Client: The target is a UBX domain-containing protein from Neoptera: MWSFETGVAETPTYFSLLLRVELNFNQTLRQQQDQAYLESLRADQEKERRRCEERERREGEARQQREKELEEQYHREEIQRQKIEYQKRIPDEPPSDHPEAVQIVIKLPNGMRLERRFLQSHSLEAVFYYVFCHPASPDTFEIATNFPKRVLNCAPQEGSHIQSLKEAGLRCREVLFVYDLEA

The starting nanobody, numbered sequentially along its chain, is: QVQLVESGGGLVQAGGSLRLSCAASGLTVRYYNLGWFRQAPGKEREFVAAIYWNGKTEYADSVKGRFTISRDNSKNTQYLQMNSLKPEDTAVYYCAAVFAGNPRRPEQMSYWGQGTQVTVSS

Computed backbone of the complex, before any changes:
Amino acid sequence: MWSFETGVAETPTYFSLLLRVELNFNQTLRQQQDQAYLESLRADQEKERRRCEERERREGEARQQREKELEEQYHREEIQRQKIEYQKRIPDEPPSDHPEAVQIVIKLPNGMRLERRFLQSHSLEAVFYYVFCHPASPDTFEIATNFPKRVLNCAPQEGSHIQSLKEAGLRCREVLFVYDLEA
Amino acid sequence: QVQLVESGGGLVQAGGSLRLSCAASGLTVRYYNLGWFRQAPGKEREFVAAIYWNGKTEYADSVKGRFTISRDNSKNTQYLQMNSLKPEDTAVYYCAAVFAGNPRRPEQMSYWGQGTQVTVSS
């Protein structure tokens, strides 16, 4: 823009104004682009943070599940080892005509029936071992008569006497029930 | 040689709390059903709490909601957290363990601790 005196002064003012308008427009555009970039960056960071949190949660849950499965495996292996050991403690089945033979019918929780002869002089531990070693028996159980229900003290104990079948009043032919304590 | 050793007993005022511990050696607690029993003078030993190998817990009605049984397999130790204690809780407390048998029944337990005295004053 030229002044009344010379075009030189008005010319620099005109170019200066035009340049300021361009610089202001460009600065505003850069600010908008910078703000959009920052918002996009924050959104990407938030998305990545949520993905990391979800991954850590999933990994924690998977670790807990693997630990539970491993503990269950160890227990099953220990049960199997104990069944092998206790099998050795089951007395031989007496002949059916033995005068002290007691026929024991054992009803498992799944409805299966087991039958085995014992001597009246055998410890009730023998009945416990027989039940424990059977594949269909629960891991934790108690054994009882019926009508009335009388729980038999047959689990092995350190330093304690376990009753014989005779001492527990089991005669000729008896029916015993196995109860699953974990069901 | 199996050994169960109780600790954490003592004298506490009514409404207070105690935590009993039972450290095992010679057996691995993760494979056993575990229990706590108590015996007051002149009374029969009675069931308090049980934790099965699979984590299931059971409590006597008189302590339900106040006592919590737990175990730490890595330390081979079981615990009894006793809160809101009453003078009626005064007894010798015993930990015990059984494999496959009923942990609620003292006559079926295979191993016993020596006991720890808990006294709750009014």
């Amino acid at each position: 823009m030229w002044s009344f005196e010379t075009g030189v002064a008005e010319t620099p003012t005109y170019f200066s104004l035009l340049l300021r308008v361009e610089l202001n427009f460009n600065q505003t555009l850069r600010q908008q682009q910078d703000q959009a970039y920052l918002e996009s960056l924050r959104a990407d960071q938030e998305k990545e943070r949520r993905r990391c949190e979800e991954r850590e949660r999933r990994e924690g849950e998977a670790r807990q599940q693997r630990e539970k499965e491993l503990e269950e495996q160890y227990h099953r292996e220990e049960i199997q080892r104990q069944k092998i050991e206790y099998q050795k403690r089951i007395p031989d089945e007496p002949p059916s005509d033995h005068p002290e033979a007691v026929q024991i019918v054992i009803k498992l929780p799944n409805g299966m029936r087991l039958e085995r002869r014992f001597l009246q002089s055998h410890s009730l531990e023998a009945v416990f071992y027989y039940v424990f070693c059977h594949p269909a028996s629960p891991d934790t159980f108690e054994i009882a008569t019926n009508f009335p229900k009388r729980v038999l003290n047959c689990a092995p104990q350190e330093g304690s006497h376990i009753q014989s079948l005779k001492e527990a009043g089991l005669r000729c032919r008896e029916v015993l029930f196995v109860y699953d304590l974990e069901a | 040689q199996v050994q169960l050793v109780e600790s954490g007993g003592g004298l506490v005022q009514a409404g207070g709390s105690l935590r009993l511990s039972c450290a095992a050696s010679g057996l691995t607690v993760r494979y056993y059903n575990l229990g706590w029993f108590r015996q007051a003078p002149g009374k029969e030993r009675e069931f308090v709490a049980a934790i099965y190998w699979n984590g299931k817990t059971e409590y006597a009605d008189s302590v339900k909601g106040r006592f919590t049984i737990s175990r730490d397999n890595s330390k081979n130790t079981q615990y009894l957290q006793m809160n809101s204690l009453k003078p009626e809780d005064t007894a010798v407390y015993y930990c015990a363990a059984v494999f496959a048998g009923n942990p609620r029944r003292p006559e079926q337990m295979s191993y016993w601790g020596q006991g720890t005295q808990v006294t709750v004053s009014s």

Consultant: All structures and binding effects here are computed predictions rather than measurements.

Client: Binder Phe99 in CDR3 rests against target Glu78, Ile79, Gln82 and Phe132, while binder Ser110 hydrogen-bonds to the target backbone at Pro156 and Glu158. If we change Phe99 to Leu and Ser110 to Arg, do we lose affinity?

Consultant: Yes, predicted affinity falls, so the starting design remains the incumbent. The candidate has no reliable binding pose, and the edits' effects cannot be separated.

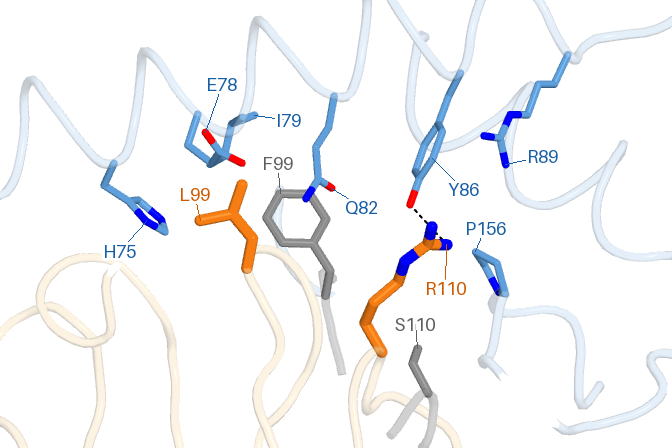
Phe99 to Leu and Ser110 to Arg, with old side chains gray, new ones orange, and target residues including Ile79, Gln82 and Pro156 blue. These views use one predicted model apiece and draw its polar contacts as dashes; the text counts only contacts that most of the models share.

Client: Binder Tyr31 in CDR1 lies against target Tyr74, His75 and Glu78. Quick check on Tyr31 to Phe with Phe99 to Leu: gain, loss, or wash?

Consultant: A predicted gain, and both edits carry forward. Phe31 keeps the same helical contacts, suggesting the hydroxyl is dispensable. Leu99 gives up target Glu78 but retains its other partners, and binder Ala100 now packs against target Phe141. Neither edit earns sole credit, though Arg110 becomes the likelier culprit in the previous candidate.

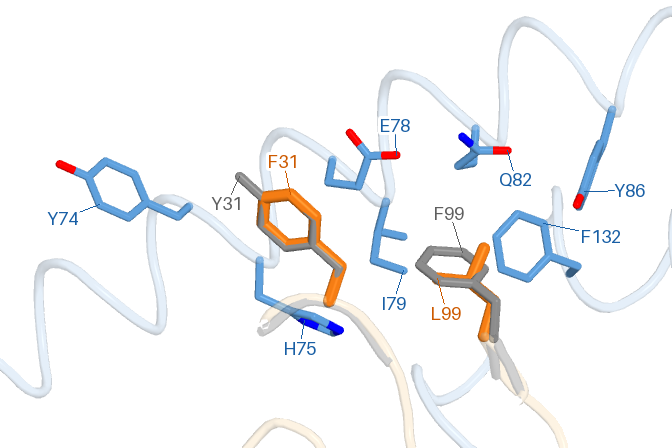
Tyr31 to Phe and Phe99 to Leu beside target Tyr74, His75, Ile79 and Phe132.

Client: Binder Lys56 in CDR2 hydrogen-bonds to the backbone of target Leu181. Does Lys56 to Arg gain or lose affinity against the incumbent?

Consultant: It loses predicted affinity, so lysine stays. Arginine makes the same bond, leaving the loss unexplained by contacts.

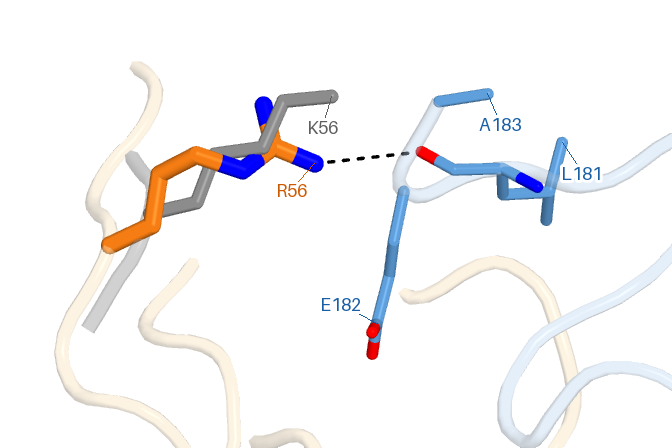
Lys56 to Arg near target Leu181, Glu182 and Ala183.

Client: Binder Gln108 in CDR3 hydrogen-bonds to the target backbone at Leu152, as binder Ser110 does at Pro156 and Glu158. How do Gln108 to Tyr and Ser110 to Ala affect recognition?

Consultant: Modelled recognition improves, and both edits join the incumbent. Tyr108 keeps the Leu152 bond, adds one to the backbone of target Ile143, and nestles against target Phe128, Glu142, Val151 and Ala155. Ala110 retains only the backbone bond to Glu158. The ring's added packing and bonding plausibly outweigh the lost serine bond, although neither edit is tested alone.

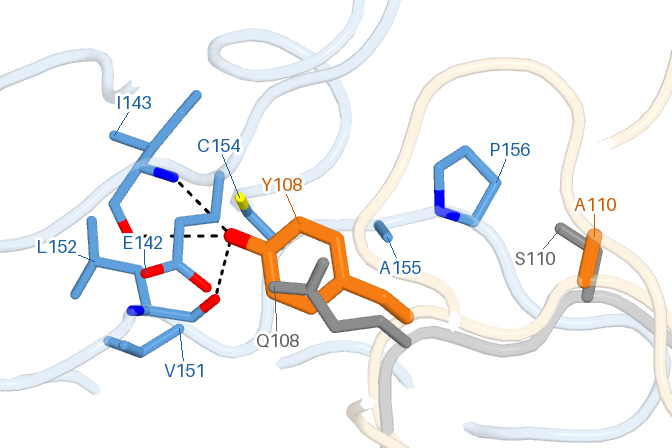
Gln108 to Tyr and Ser110 to Ala among target Ile143, Val151, Leu152 and Pro156.

Client: Binder Arg105 in CDR3 forms a salt bridge with target Glu142 and leans on target Val151. Rank Arg105 to Asn against the incumbent: which binds more strongly?

Consultant: The incumbent is predicted to, and it stays. Asparagine loses the salt bridge and only grazes Val151, probably because it is neutral and too short.

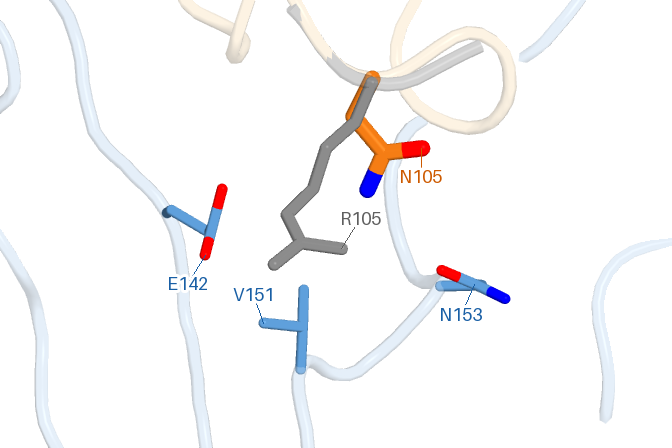
Arg105 to Asn beside target Glu142, Val151 and Asn153.

Client: In CDR3, binder Asn102 hydrogen-bonds to target Glu142 and touches target Leu181; binder Tyr111 rests on target Glu158. With Asn102 to Leu and Tyr111 to Trp, do we lose affinity?

Consultant: Yes, predicted affinity falls sharply, and neither edit is kept. No dependable pose emerges. Leucine's side chain cannot hydrogen-bond to Glu142, which may matter, but the bulkier tryptophan could also contribute.

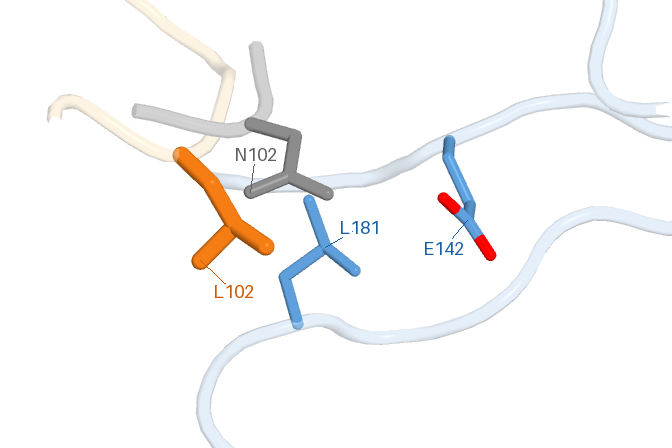
Asn102 to Leu near target Glu142 and Leu181.

Client: Binder Asn33 in CDR1 hydrogen-bonds to target Thr140. Take Asn33 to Tyr with Tyr111 to Asp, replacing the ring on target Glu158: gain, loss, or wash?

Consultant: A large predicted loss, so the incumbent stands. Tyr33 presses against target His75 and Thr140 without the old bond. Asp111 has no lasting contact, perhaps repelled by Glu158. Elsewhere, some contacts appear, including a backbone bond between binder Gly101 and target Asp139, but binder Phe31 leaves target His75 and Glu78, and binder Trp53 loses its bond to target Glu182. The new ring may displace its neighbours.

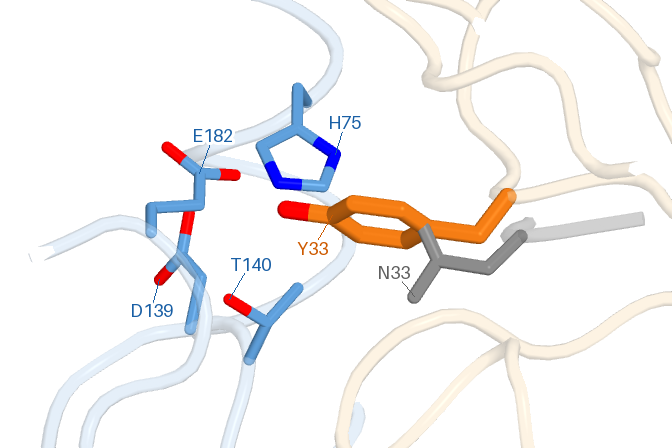
Asn33 to Tyr among target His75, Asp139, Thr140 and Glu182.

Client: Binder Tyr52 in CDR2 packs against target Thr140 and Glu182, and binder Tyr108 bonds to the target backbone at Ile143 and Leu152. Does combining Tyr52 to Thr with Tyr108 to Phe gain or lose affinity?

Consultant: It loses a great deal in the prediction and is set aside. Its placement is uncertain, so I can only infer that removing the ring at 52, the hydroxyl at 108, or both is costly.

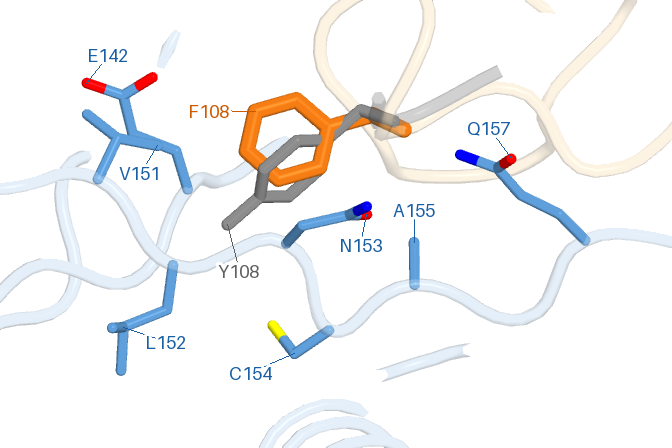
Tyr108 to Phe beside target Glu142, Val151, Leu152 and Ala155.

Client: Binder Glu107 in CDR3 touches target Asn153 and bonds through its backbone to target Gln157. What happens to recognition with Glu107 to Ser plus Asn102 to Ile, which replaces a partner of target Glu142?

Consultant: Predicted recognition suffers badly, and both edits are dropped. There is no trustworthy pose to inspect. Isoleucine lacks asparagine's polar amide, though shortening Glu107 might hurt too.

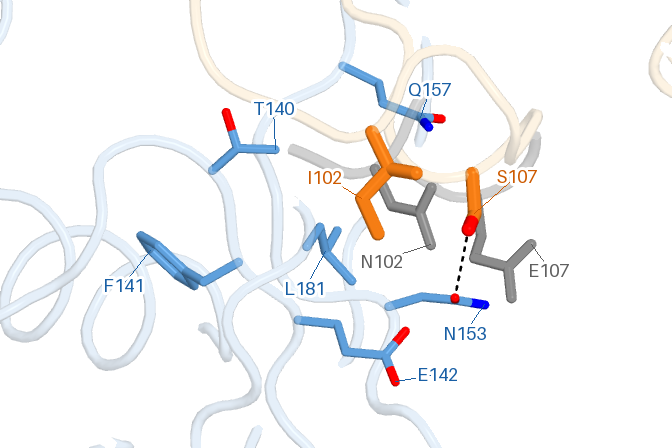
Asn102 to Ile and Glu107 to Ser near target Glu142, Asn153, Gln157 and Leu181.

Client: Binder Asn33 and Asn102 bond to target Thr140 and Glu142, respectively. How does Asn33 to Asp with Asn102 to Gln rank against the incumbent?

Consultant: The incumbent is expected to bind far more strongly and is retained. The candidate finds no convincing pose. Aspartate brings negative charge toward an acidic surface, while glutamine holds its amide farther out; either could upset the fit.

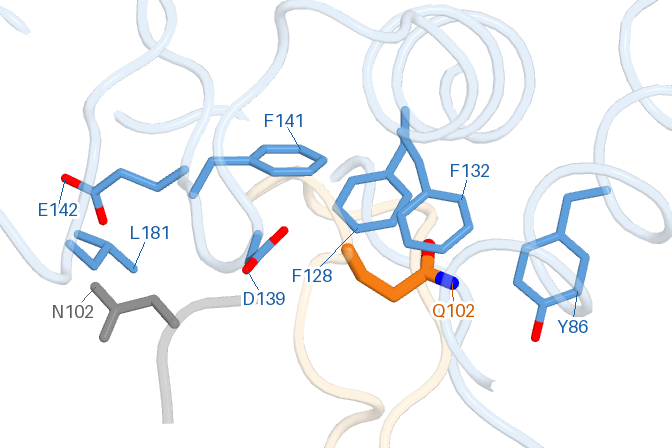
Asn102 to Gln, overlaid on the earlier design's pose, with target Phe141, Glu142 and Leu181.

Client: Binder Asn102 and Arg105 both engage target Glu142. If we change Asn102 to Phe and Arg105 to Lys, do we lose affinity?

Consultant: Yes, computed affinity drops steeply, so neither carries forward. The binder cannot be placed reliably. Lysine preserves the charge, but altering both partners may disrupt the bonding around Glu142.

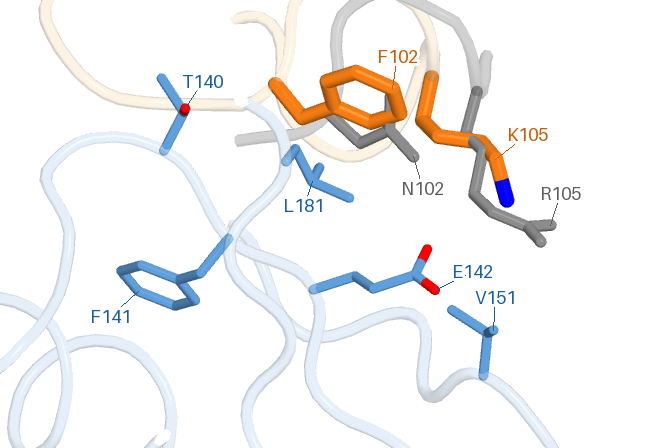
Asn102 to Phe and Arg105 to Lys around target Glu142, Val151 and Leu181.

Client: Binder Val98 in CDR3 makes no consistent target contact. Val98 to Thr: gain, loss, or wash?

Consultant: A predicted gain, making this candidate the incumbent. Threonine has no stable target contact either, so the interface offers no explanation. An effect on loop shape is possible but speculative.

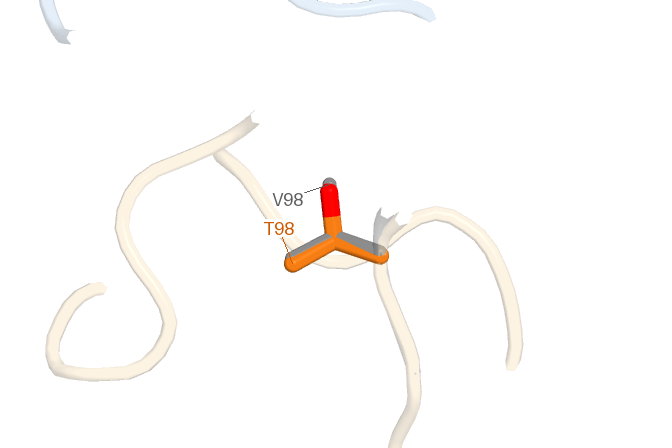
Val98 to Thr, with no target residue close enough to draw.

Client: Binder Trp53 in CDR2 spans target Glu72, His75 and Glu182, hydrogen-bonding to the last; binder Pro106 in CDR3 just brushes target Gln157. Do Trp53 to Leu and Pro106 to His together gain or lose affinity?

Consultant: They lose heavily in predicted affinity and are discarded. Leu53 packs only against His75, bonding to Glu182 through its own backbone, while His106 still just skims Gln157. Binder Tyr52 and Asn54 pick up target Leu181 and Glu182, respectively, but binder Leu99 loses target Ile79 and binder Tyr108 its bond to target Ile143. Leucine may be too small to bridge the target's helix and loop, and removing proline may loosen CDR3.

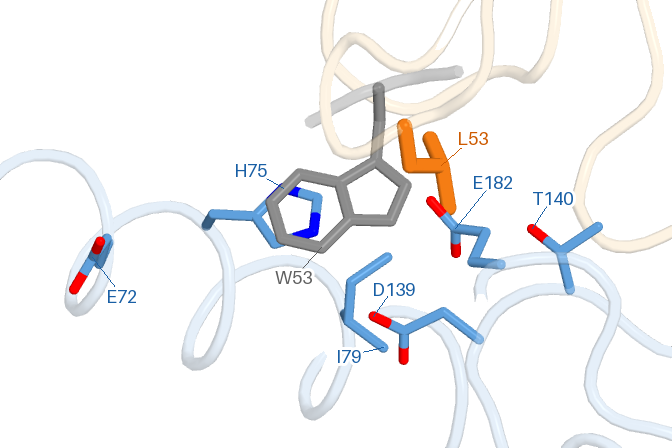
Trp53 to Leu among target Glu72, His75 and Glu182.

Client: Binder Leu99 sits against target Ile79, Gln82 and Phe132, and binder Tyr111 against target Glu158. How do Leu99 to His and Tyr111 to Ala affect recognition?

Consultant: Modelled recognition suffers greatly, leaving the incumbent in place. No clear pose results. Histidine may be too polar for that largely hydrophobic patch, and alanine offers little of tyrosine's packing surface.

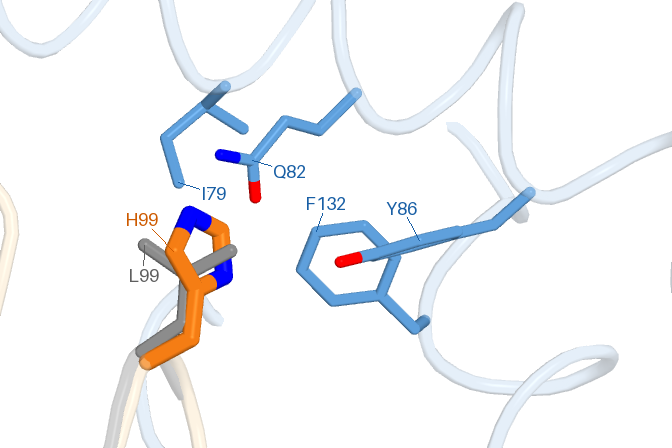
Leu99 to His beside target Ile79, Gln82, Tyr86 and Phe132.

Client: Binder Tyr52 touches target Thr140 and Glu182, and binder Lys56 bonds to the backbone of target Leu181. Which binds more strongly, the incumbent or Tyr52 to Phe with Lys56 to Arg?

Consultant: Neither; they are predicted to be about equivalent, and the incumbent stays. Phe52 keeps Thr140 but loses Glu182, while Arg56 preserves the backbone bond. Since Arg56 alone hurts an earlier design, Phe52 may compensate, though the contacts do not show how.

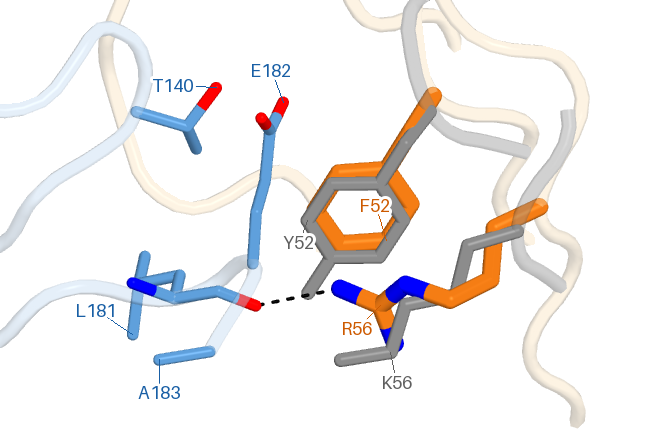
Tyr52 to Phe and Lys56 to Arg near target Thr140, Leu181 and Glu182.

Client: Which design is best overall?

Consultant: The one carrying Tyr31 to Phe, Val98 to Thr, Phe99 to Leu, Gln108 to Tyr and Ser110 to Ala. It is predicted to bind far better than the start, with a confidently modelled interface.

Its sequence is: QVQLVESGGGLVQAGGSLRLSCAASGLTVRFYNLGWFRQAPGKEREFVAAIYWNGKTEYADSVKGRFTISRDNSKNTQYLQMNSLKPEDTAVYYCAATLAGNPRRPEYMAYWGQGTQVTVSS

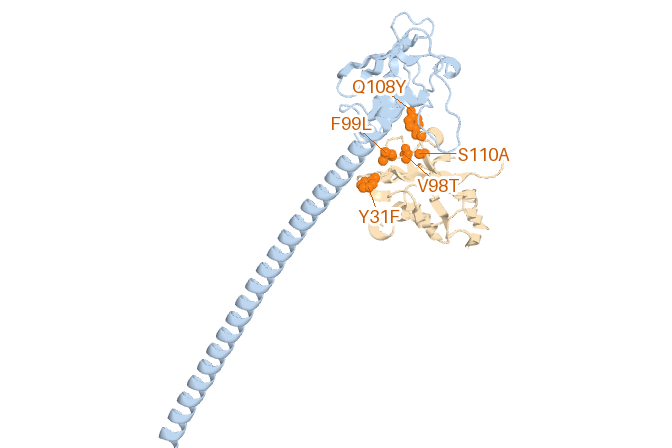
The final complex, with the target pale blue, the binder pale orange, and side chains that differ from the start as orange spheres.

Client: What does this target want from a binder?

Consultant: Against the target's helices, the predictions favor hydrophobic binder side chains: Phe31, Trp53 and Leu99. Around target Glu142, they favor a short amide at binder position 102, arginine at 105 for the salt bridge, and tyrosine at 108, which both packs and bonds to the target backbone. They also favor keeping binder Asn33 for target Thr140, Lys56 for target Leu181, and aromatic rings at 52 and 111. A small residue suffices at 110, and threonine helps at 98 for unclear reasons.

The predictions argue against shortening and neutralising Arg105, or introducing Arg56 alone. More tentatively, because the evidence comes from paired edits, they discourage replacing Asn33 or Asn102, removing the rings at 52, 53 or 111, losing the hydroxyl at 108, and placing histidine at 99 or arginine at 110.